Sequence changes in a nanobody designed against acylphosphatase

The target is acylphosphatase from Desulfovibrionaceae.

Target sequence: MTKSFHCVVTGKVKGGNFQSWVMDTATNMGLTGWVRYLSDDKAEILLQGEMAQAMRFKRKMRDEAPLPEVQDIEHEIIEHDKSYDGFEMRG

Starting nanobody, numbered sequentially rather than by an antibody scheme: QLQLVESGGGLVQAGGSMRLSCAASGTISPYTMGWHRQAPGKQRELVAKIVLSYTEYDDSVKGRFTISRDNTKNTVYLQMNSLKVEDTAVYYCAAENIFDRDDYYWGQGTQVTVSS

Modelled complex:
């Protein structure tokens, strides 16, 4: 069982560099997983790696993501036996 | 492997309400949970889905249907209010694995019949 940080971020996530920023930032912090859009104002992110780094990623996204405003970040920690060895932008 | 069992369907008069339940055989947090429906001779269509607190609805049911989940009971619900004859269909619970896009599960379906 591998722990994963699963979150939904609220903000104007489309129309800019958001997904590539997430991929670059997660990769630089040793995190794998993926990001996808749910709607114009919500994106879904799954992170694997050290959970302390995933929590730091959440803070960094709140403070530094290339969005006009990060309105909310809802997360949960889930356990599952699948793991990723890279990071994927899923559109 | 996740198994899904729907319950709560049946016959209801137009304007009435009904609550569907979907009991899962295991933890549902790794899945995007949803409800689909299929009327006779039509394609199966998405009705509602839920990811954390984010919910999404087909336009034909917005304001009338509410999806919810209880992770402690491994159960997903569909509250259906102001039912119309057009809502008559078999309703299916679905689970899409967020870790593996090719891995999805369906329940057996539960019949909802709305009479005028």
């Amino acid at each position: 069982m591998t722990k994963s940080f699963h979150c939904v971020v609220t903000g104007k996530v489309k129309g800019g560099n958001f997904q590539s920023w997430v991929m670059d930032t997660a990769t630089n912090m040793g995190l794998t997983g993926w990001v996808r859009y749910l709607s114009d104002d919500k994106a879904e992110i799954l992170l694997q790696g050290e959970m302390a780094q995933a929590m730091r990623f959440k803070r960094k996204m709140r403070d530094e993501a290339p969005l006009p405003e990060v309105q909310d970040i809802e997360h949960e920690i889930i356990e599952h036996d699948k793991s990723y060895d890279g990071f994927e932008m899923r559109g | 492997q996740l198994q899904l069992v729907e319950s709560g369907g049946g016959l209801v008069q137009a304007g009435g309400s009904m609550r569907l339940s979907c009991a899962a055989s295991g933890t549902i947090s790794p899945y995007t949970m949803g409800w689909h429906r299929q009327a006779p001779g039509k394609q199966r269509e998405l009705v509602a889905k839920i990811v954390l607190s984010y919910t999404e609805y087909d336009d034909s049911v917005k304001g009338r249907f509410t999806i919810s989940r209880d992770n402690t009971k491994n159960t997903v619900y569909l509250q259906m209010n102001s039912l119309k004859v057009e809502d008559t269909a078999v309703y299916y619970c679905a689970a899409e694995n967020i870790f593996d896009r090719d891995d999805y599960y369906w329940g057996q379906g539960t019949q909802v019949t709305v009479s005028s």

All structures and binding effects described here are computed predictions that would need to be confirmed by experiment.

The first design makes two changes to the binder, V51K and I98Y. Val51, in CDR2, rests against the target's Glu44, while Ile98, in CDR3, touches the target's His6 and Leu46 and makes a backbone hydrogen bond to Trp34. With both introduced, predicted affinity falls sharply. The variant cannot be placed reliably on the target. Both new side chains are larger and may crowd the interface, but neither can be blamed alone.

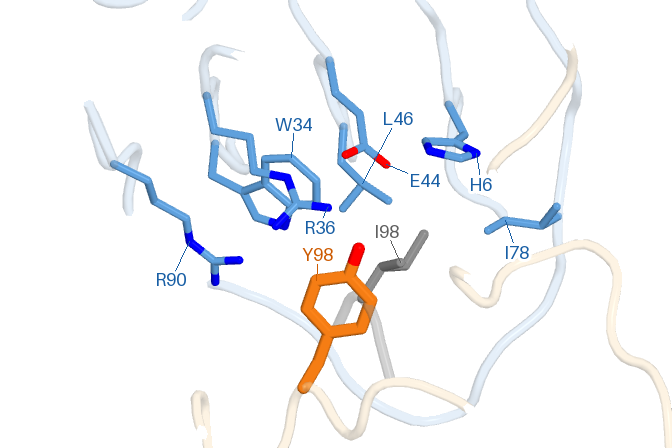
I98Y is overlaid on the parent's pose near target His6, Trp34 and Leu46, with the old side chain gray, the new one orange and target residues blue. Each close-up shows one of several predicted models, with close polar atoms joined by dashes; the discussion ignores those that don't recur across predictions.

The next design pairs S29G with F99Y. The binder's Ser29, in CDR1, only grazes target Glu76 and Ile78. Its Phe99, in CDR3, sits among target Ser4, Leu46, Ile78, His80, Lys82 and Tyr84, with a backbone hydrogen bond to Tyr84. After these changes, the binder is expected to show a large loss in affinity relative to the starting sequence. No dependable binding arrangement emerges. Glycine may loosen CDR1, and the added hydroxyl may suit the partly nonpolar site poorly.

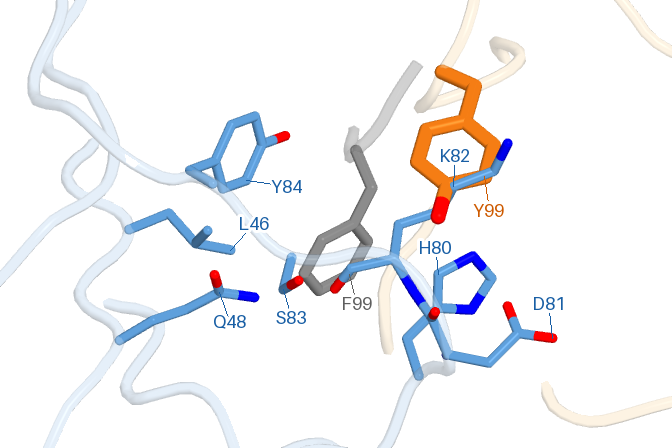
F99Y is overlaid on the parent's pose near target Leu46, His80, Lys82 and Tyr84.

Consider T32N, at a CDR1 threonine that only brushes the target's Arg36. Relative to the starting sequence, predicted affinity is raised. Asn32 hydrogen-bonds to target Glu44, probably because its amide reaches farther than threonine's hydroxyl. Elsewhere, binder Val51 gains contact with target Leu38, binder Leu52 meets target His75, and binder Glu96 forms a salt bridge with target Arg36, suggesting that the whole face settles more closely. This design becomes the parent sequence, on which further changes are made.

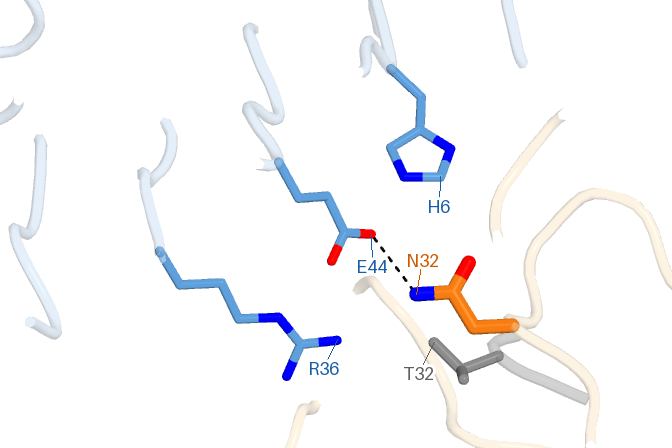
T32N is shown with target His6, Arg36 and Glu44.

L52F alters a CDR2 leucine that lies across target strands, touching His6, Cys7 and Val8 on one and Glu74, His75 and Glu76 on another. The prediction marks this as probably a much worse binder than the parent sequence. Phe52 touches the same residues, but the neighboring binder Ser53 loses its backbone hydrogen bond to target Glu74. The larger ring may push the loop away, so keeping the same neighbors need not mean keeping the same fit.

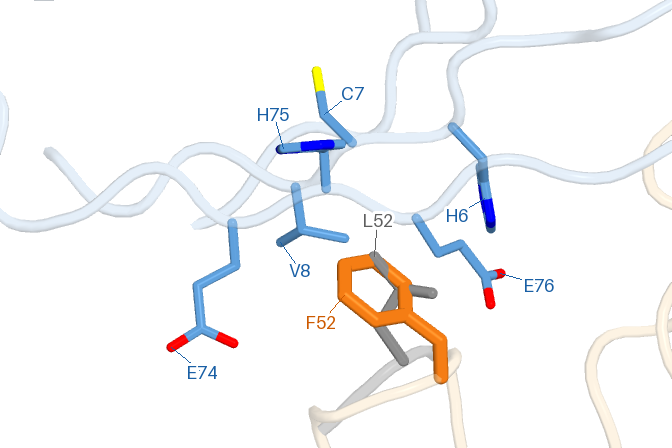
L52F is shown with target His6 to Val8 and Glu74 to Glu76.

Another design combines Y54F and F99Y. Binder Tyr54, in CDR2, lies against target Leu38 and Lys42, and binder Phe99 occupies the site around target Leu46, Ile78 and Tyr84. The pair is evaluated for its effect on binding, and the computed call is unfavorable. Phe54 keeps its neighbors, while Tyr99 gains a hydrogen bond to target Ser4 and loses contact with Lys82. The new bond may not repay the cost of taking a hydroxyl out of water, though the effect of Y54F is not separated.

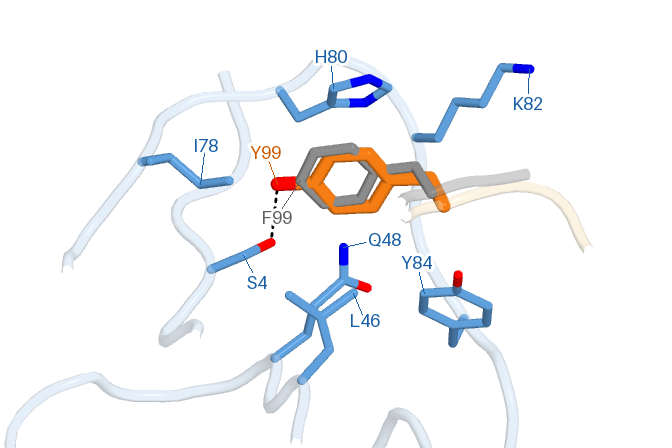
F99Y is shown with target Ser4, Leu46, Ile78, Lys82 and Tyr84.

V51I and L52D change adjacent CDR2 residues. Val51 touches target Val8, Leu38 and Glu44, and Leu52 spans the strands carrying target Val8 and Glu74. Should the binder carry both, its affinity is predicted to fall steeply. The bound position becomes uncertain. Aspartate would remove nonpolar surface and bring negative charge toward target Glu74 and Glu76, a plausible cause, although the extra bulk of Ile51 could contribute.

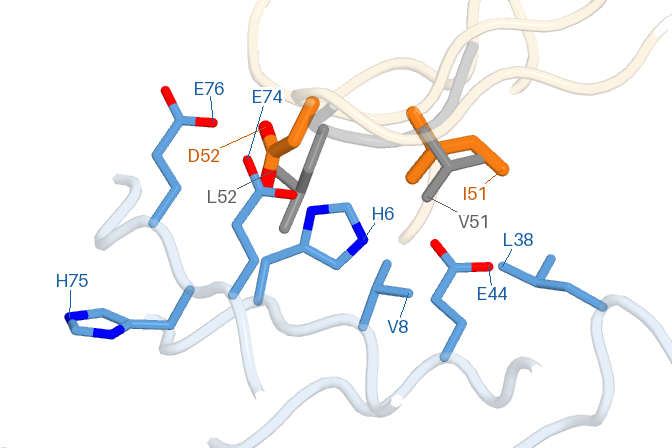
L52D and V51I are overlaid on the parent's pose near target Val8, Leu38, Glu44, Glu74 and Glu76.

S29T comes together with S53D. Binder Ser29 lightly touches target Ile78, whereas binder Ser53 holds target Glu74 through backbone and side-chain hydrogen bonds. With these changes introduced, modelled affinity falls. Thr29 remains at the margin, and Asp53 stays against Glu74 but without the hydrogen bonds. Repulsion between the neighboring carboxylates seems the likelier explanation.

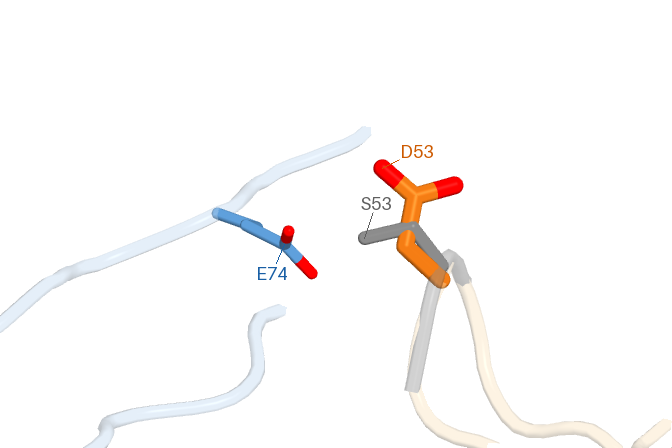
S53D is shown with target Glu74.

S53Y and D100Y place a tyrosine in each of CDR2 and CDR3. Ser53 is hydrogen-bonded to target Glu74, and Asp100 makes only glancing contact with target Lys82 and Tyr84. After these changes, the binder is predicted to show a gain in affinity over the parent sequence. Tyr53 lies against target Glu74 and Glu76 and hydrogen-bonds to the latter, Tyr100 rests on target His80 and Lys82, and binder Ile98 picks up contact with target Leu46. The rings probably help by covering more surface, though their separate shares are unknown. Both join T32N in the parent sequence.

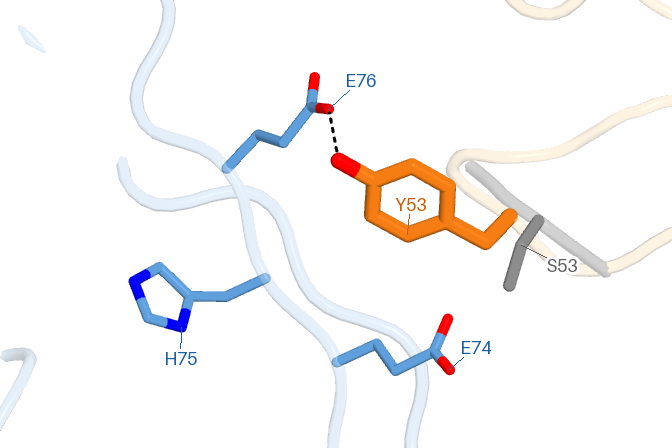
S53Y is shown with target Glu74, His75 and Glu76.

Consider F99Q with R101Y, both in CDR3. Phe99 fills its site beside target Leu46 and Ile78, while Arg101 forms a salt bridge with target Glu88 and lies against the like-charged Arg90. Relative to the parent sequence, computed affinity is greatly lowered. Gln99 retains only target His80 and the backbone bond to Tyr84, and Tyr101 trades the salt bridge for a hydrogen bond to Glu88. Binder Pro30 and Tyr100 also leave target His80, and binder Tyr53 loses its bond to target Glu76. Any relief of repulsion from Arg90 appears outweighed by these losses.

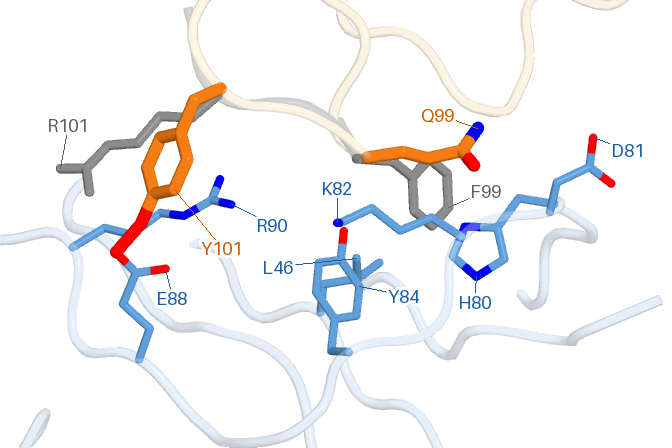
F99Q and R101Y are shown with target Leu46, His80, Tyr84, Glu88 and Arg90.

L52S and Y53R return to CDR2. Leu52 now covers target Cys7, Val8 and Glu74 through Glu76, and Tyr53 touches both of those glutamates. By prediction, this is probably a worse binder. Ser52 hydrogen-bonds to target Glu76 and Arg53 forms a salt bridge with target Glu74, but the leucine's broad contact is gone, and binder Pro30 and Tyr100 lose target His80. Polar pairs that compete with water may be a poor exchange for buried nonpolar surface.

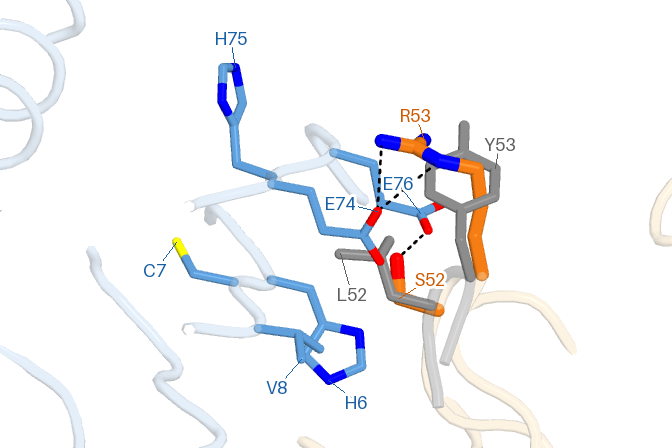
L52S and Y53R are shown with target Cys7, Val8, Glu74 and Glu76.

F99H and Y100T replace neighboring CDR3 aromatics. Phe99 reaches target Ser4, Leu46 and Ile78, and shares target His80 and Lys82 with Tyr100. When the pair is evaluated for binding, the predicted effect is strongly unfavorable. His99 hydrogen-bonds to target Asp81, Tyr84 and Arg90 but leaves Leu46 and Ile78, and Thr100 finds no lasting partner. Lost nonpolar contact probably matters more than these bonds or a new salt bridge from binder Arg69 to target Glu76.

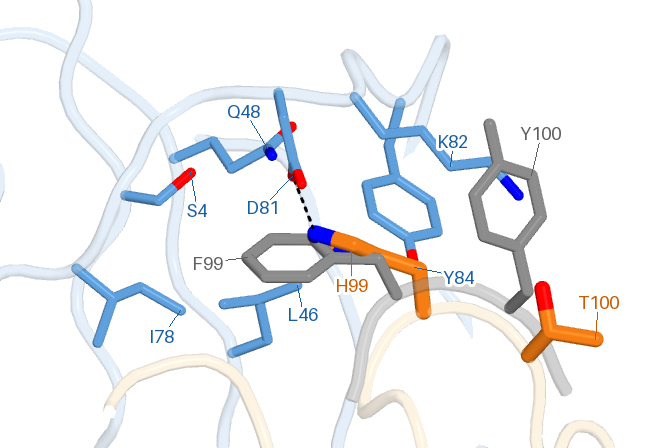
F99H and Y100T are shown with target Leu46, Ile78, Asp81, Lys82 and Tyr84.

F99S alone removes the ring that touches target Ser4, Leu46, Ile78, His80, Lys82 and Tyr84. Should the binder carry it, affinity is expected to fall. Ser99 hydrogen-bonds to target His80, touches Lys82, and makes backbone bonds to Tyr84 and Arg90, while binder Pro30 and Tyr100 lose their contact with His80. Since the backbone bond to Tyr84 survives, this single change suggests that the ring itself is valuable, both in filling the site and in positioning its neighbors.

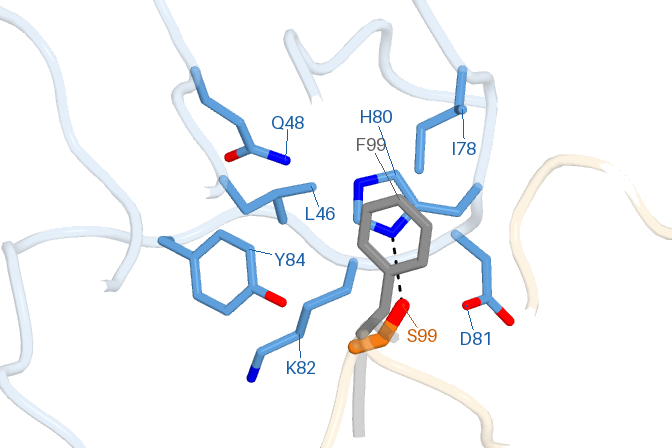
F99S is shown with target Leu46, Ile78, His80, Lys82 and Tyr84.

F99K puts a long, positively charged side chain where the phenylalanine meets target Leu46, Ile78 and Lys82. With it introduced, predicted affinity drops sharply. There is no trustworthy bound structure from which to read new contacts. Burying a charge beside nonpolar residues, and near the target's own Lys82, may cost more than leaving the space unfilled as serine does.

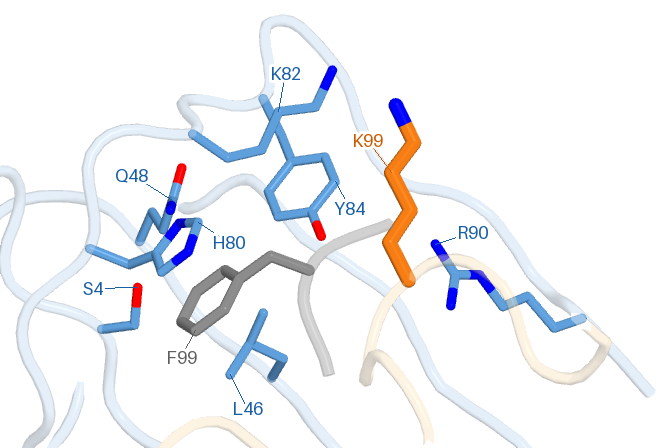
F99K is overlaid on the parent's pose near target Leu46, His80, Lys82, Tyr84 and Arg90.

Y54D replaces the CDR2 ring lying against target Leu38 and Lys42. After this change, the binder is expected to show roughly the same affinity as the parent sequence. Asp54 gives up Leu38 but forms a salt bridge with Lys42, and the gain plausibly offsets the loss. The parent sequence keeps Tyr54.

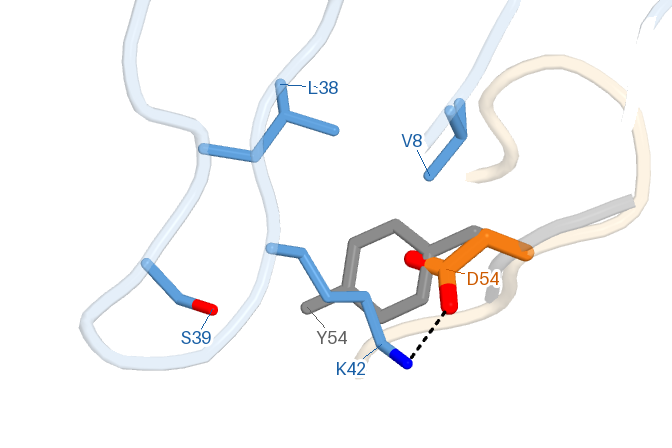
Y54D is shown with target Val8, Leu38, Ser39 and Lys42.

Consider L52F together with Y100P. Binder Leu52 lies over the strands carrying target Val8 and Glu74, and binder Tyr100 leans on target His80 and Lys82. Relative to the parent sequence, modelled affinity is much lower. The binder has no well-defined placement. L52F was already very costly alone in an earlier parent, and proline may add to that by removing the aromatic contact and constraining the CDR3 backbone.

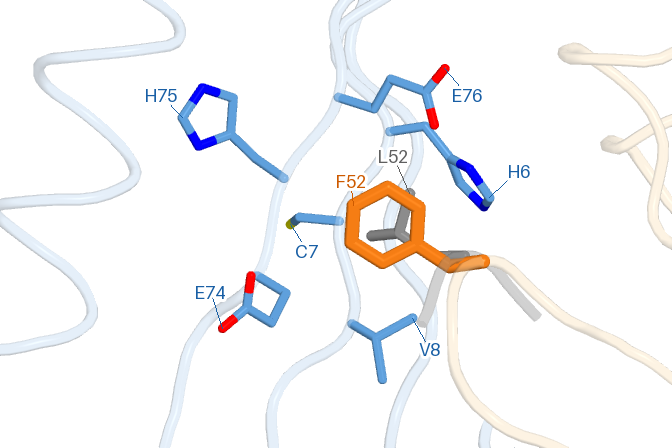
L52F is shown with target His6, Cys7, Val8, Glu74, His75 and Glu76.

F99W enlarges the binder's ring in the site lined by target Leu46, Ile78, His80 and Tyr84. The computed verdict is that this is probably a worse binder. Trp99 keeps all of phenylalanine's partners and adds target Glu79 and Asp81. However, binder Pro30 and Tyr100 lose target His80, and binder Ile98 loses target Leu46 while gaining a backbone bond to Arg90. The larger ring seems to win its contacts at the expense of nearby residues.

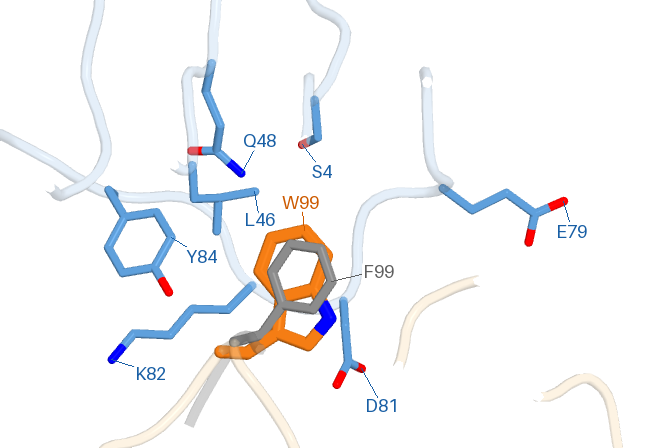
F99W is shown with target Ser4, Leu46, Glu79, Asp81 and Tyr84.

Y53S restores the original CDR2 serine, and I98L accompanies it in CDR3. Tyr53 touches target Glu74 and hydrogen-bonds to Glu76, while Ile98 touches target His6 and Leu46 and has a backbone bond to Trp34. The pair is evaluated for binding, and the predicted call is favorable. Ser53 recovers its hydrogen bonds to Glu74. Leu98 lies against target His6 and Trp34, keeps the backbone bond to Trp34 and adds one to Tyr84. Binder Ser29 and Val51 also gain contact with target Ile78 and Val8, respectively. Moving the side-chain branch away from the backbone may let CDR3 seat more closely, though neither change is tested alone. Both enter the parent sequence.

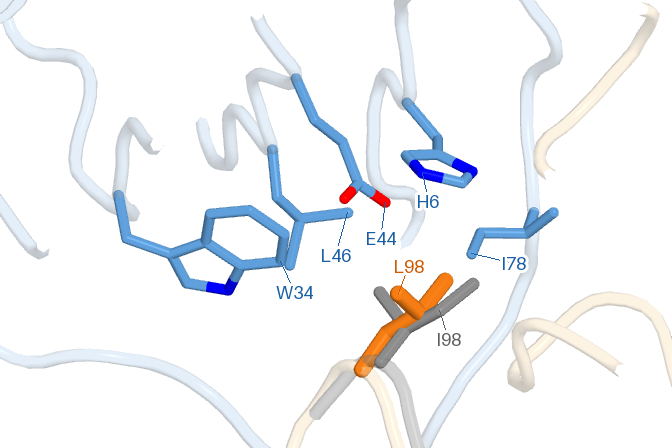
I98L is shown with target His6, Trp34, Glu44, Leu46 and Ile78.

Y54L puts an aliphatic side chain in place of the ring that touches target Leu38 and Lys42. Should the binder carry it, its affinity is predicted to fall. Leu54 reaches only Lys42, and binder Leu98 loses its backbone bond to target Tyr84. Like aspartate, leucine gives up Leu38, but it offers no salt bridge in return, which may explain the different outcome. Tyr54 stays.

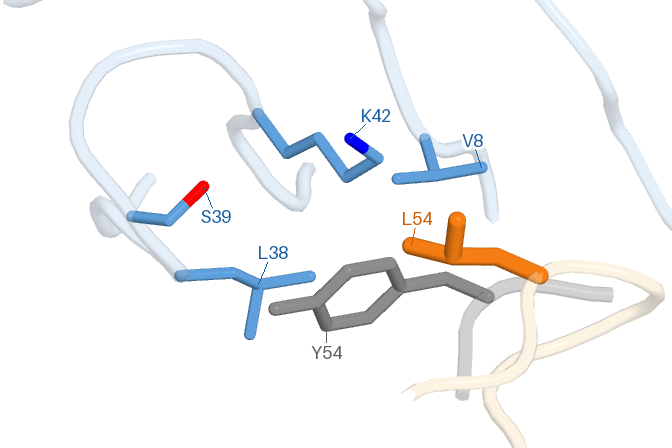
Y54L is shown with target Val8, Leu38, Ser39 and Lys42.

The best design overall carries T32N, I98L and D100Y, with position 53 back at serine, and is predicted to bind far better than the starting nanobody.

Its sequence is: QLQLVESGGGLVQAGGSMRLSCAASGTISPYNMGWHRQAPGKQRELVAKIVLSYTEYDDSVKGRFTISRDNTKNTVYLQMNSLKVEDTAVYYCAAENLFYRDDYYWGQGTQVTVSS

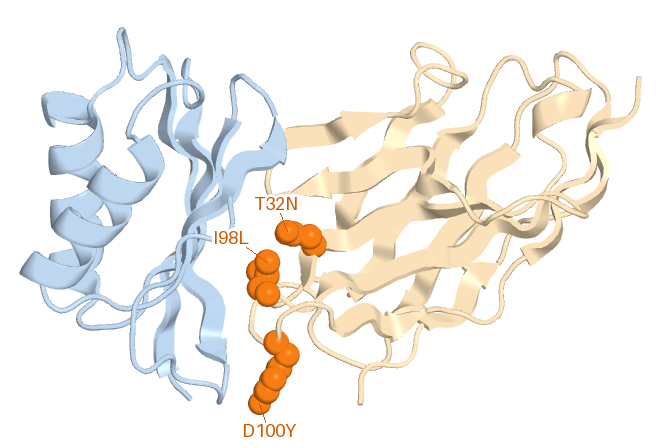
The final complex is shown with the target pale blue, the binder pale orange and the side chains that differ from the start as orange spheres.

Against this target, the predictions favor closely fitted nonpolar side chains at binder positions 52 and 99. Leucine at 52 spans the strands carrying target Val8 and Glu74, and every design with phenylalanine, serine or aspartate there fares worse. Phenylalanine at 99 fills the site around target Leu46, Ile78 and His80. Serine, lysine and tryptophan each lower predicted affinity there, as do paired changes that include tyrosine, histidine or glutamine.

Around these positions, the predictions favor asparagine at 32 to reach target Glu44, and the combination of leucine at 98 against target His6 and Trp34 with tyrosine at 100 over target His80 and Lys82. Position 53 accommodates serine or tyrosine, whose hydroxyls suit the target's glutamates, and position 54 accepts tyrosine against target Leu38 and Lys42 or aspartate paired with Lys42. The best design also keeps binder Val51 and the salt bridges from binder Glu96 and Arg101 to target Arg36 and Glu88. The predictions argue against negative charge near target Glu74 and Glu76, extra bulk at 52 or 99, and giving up nonpolar contact at those positions for additional hydrogen bonds.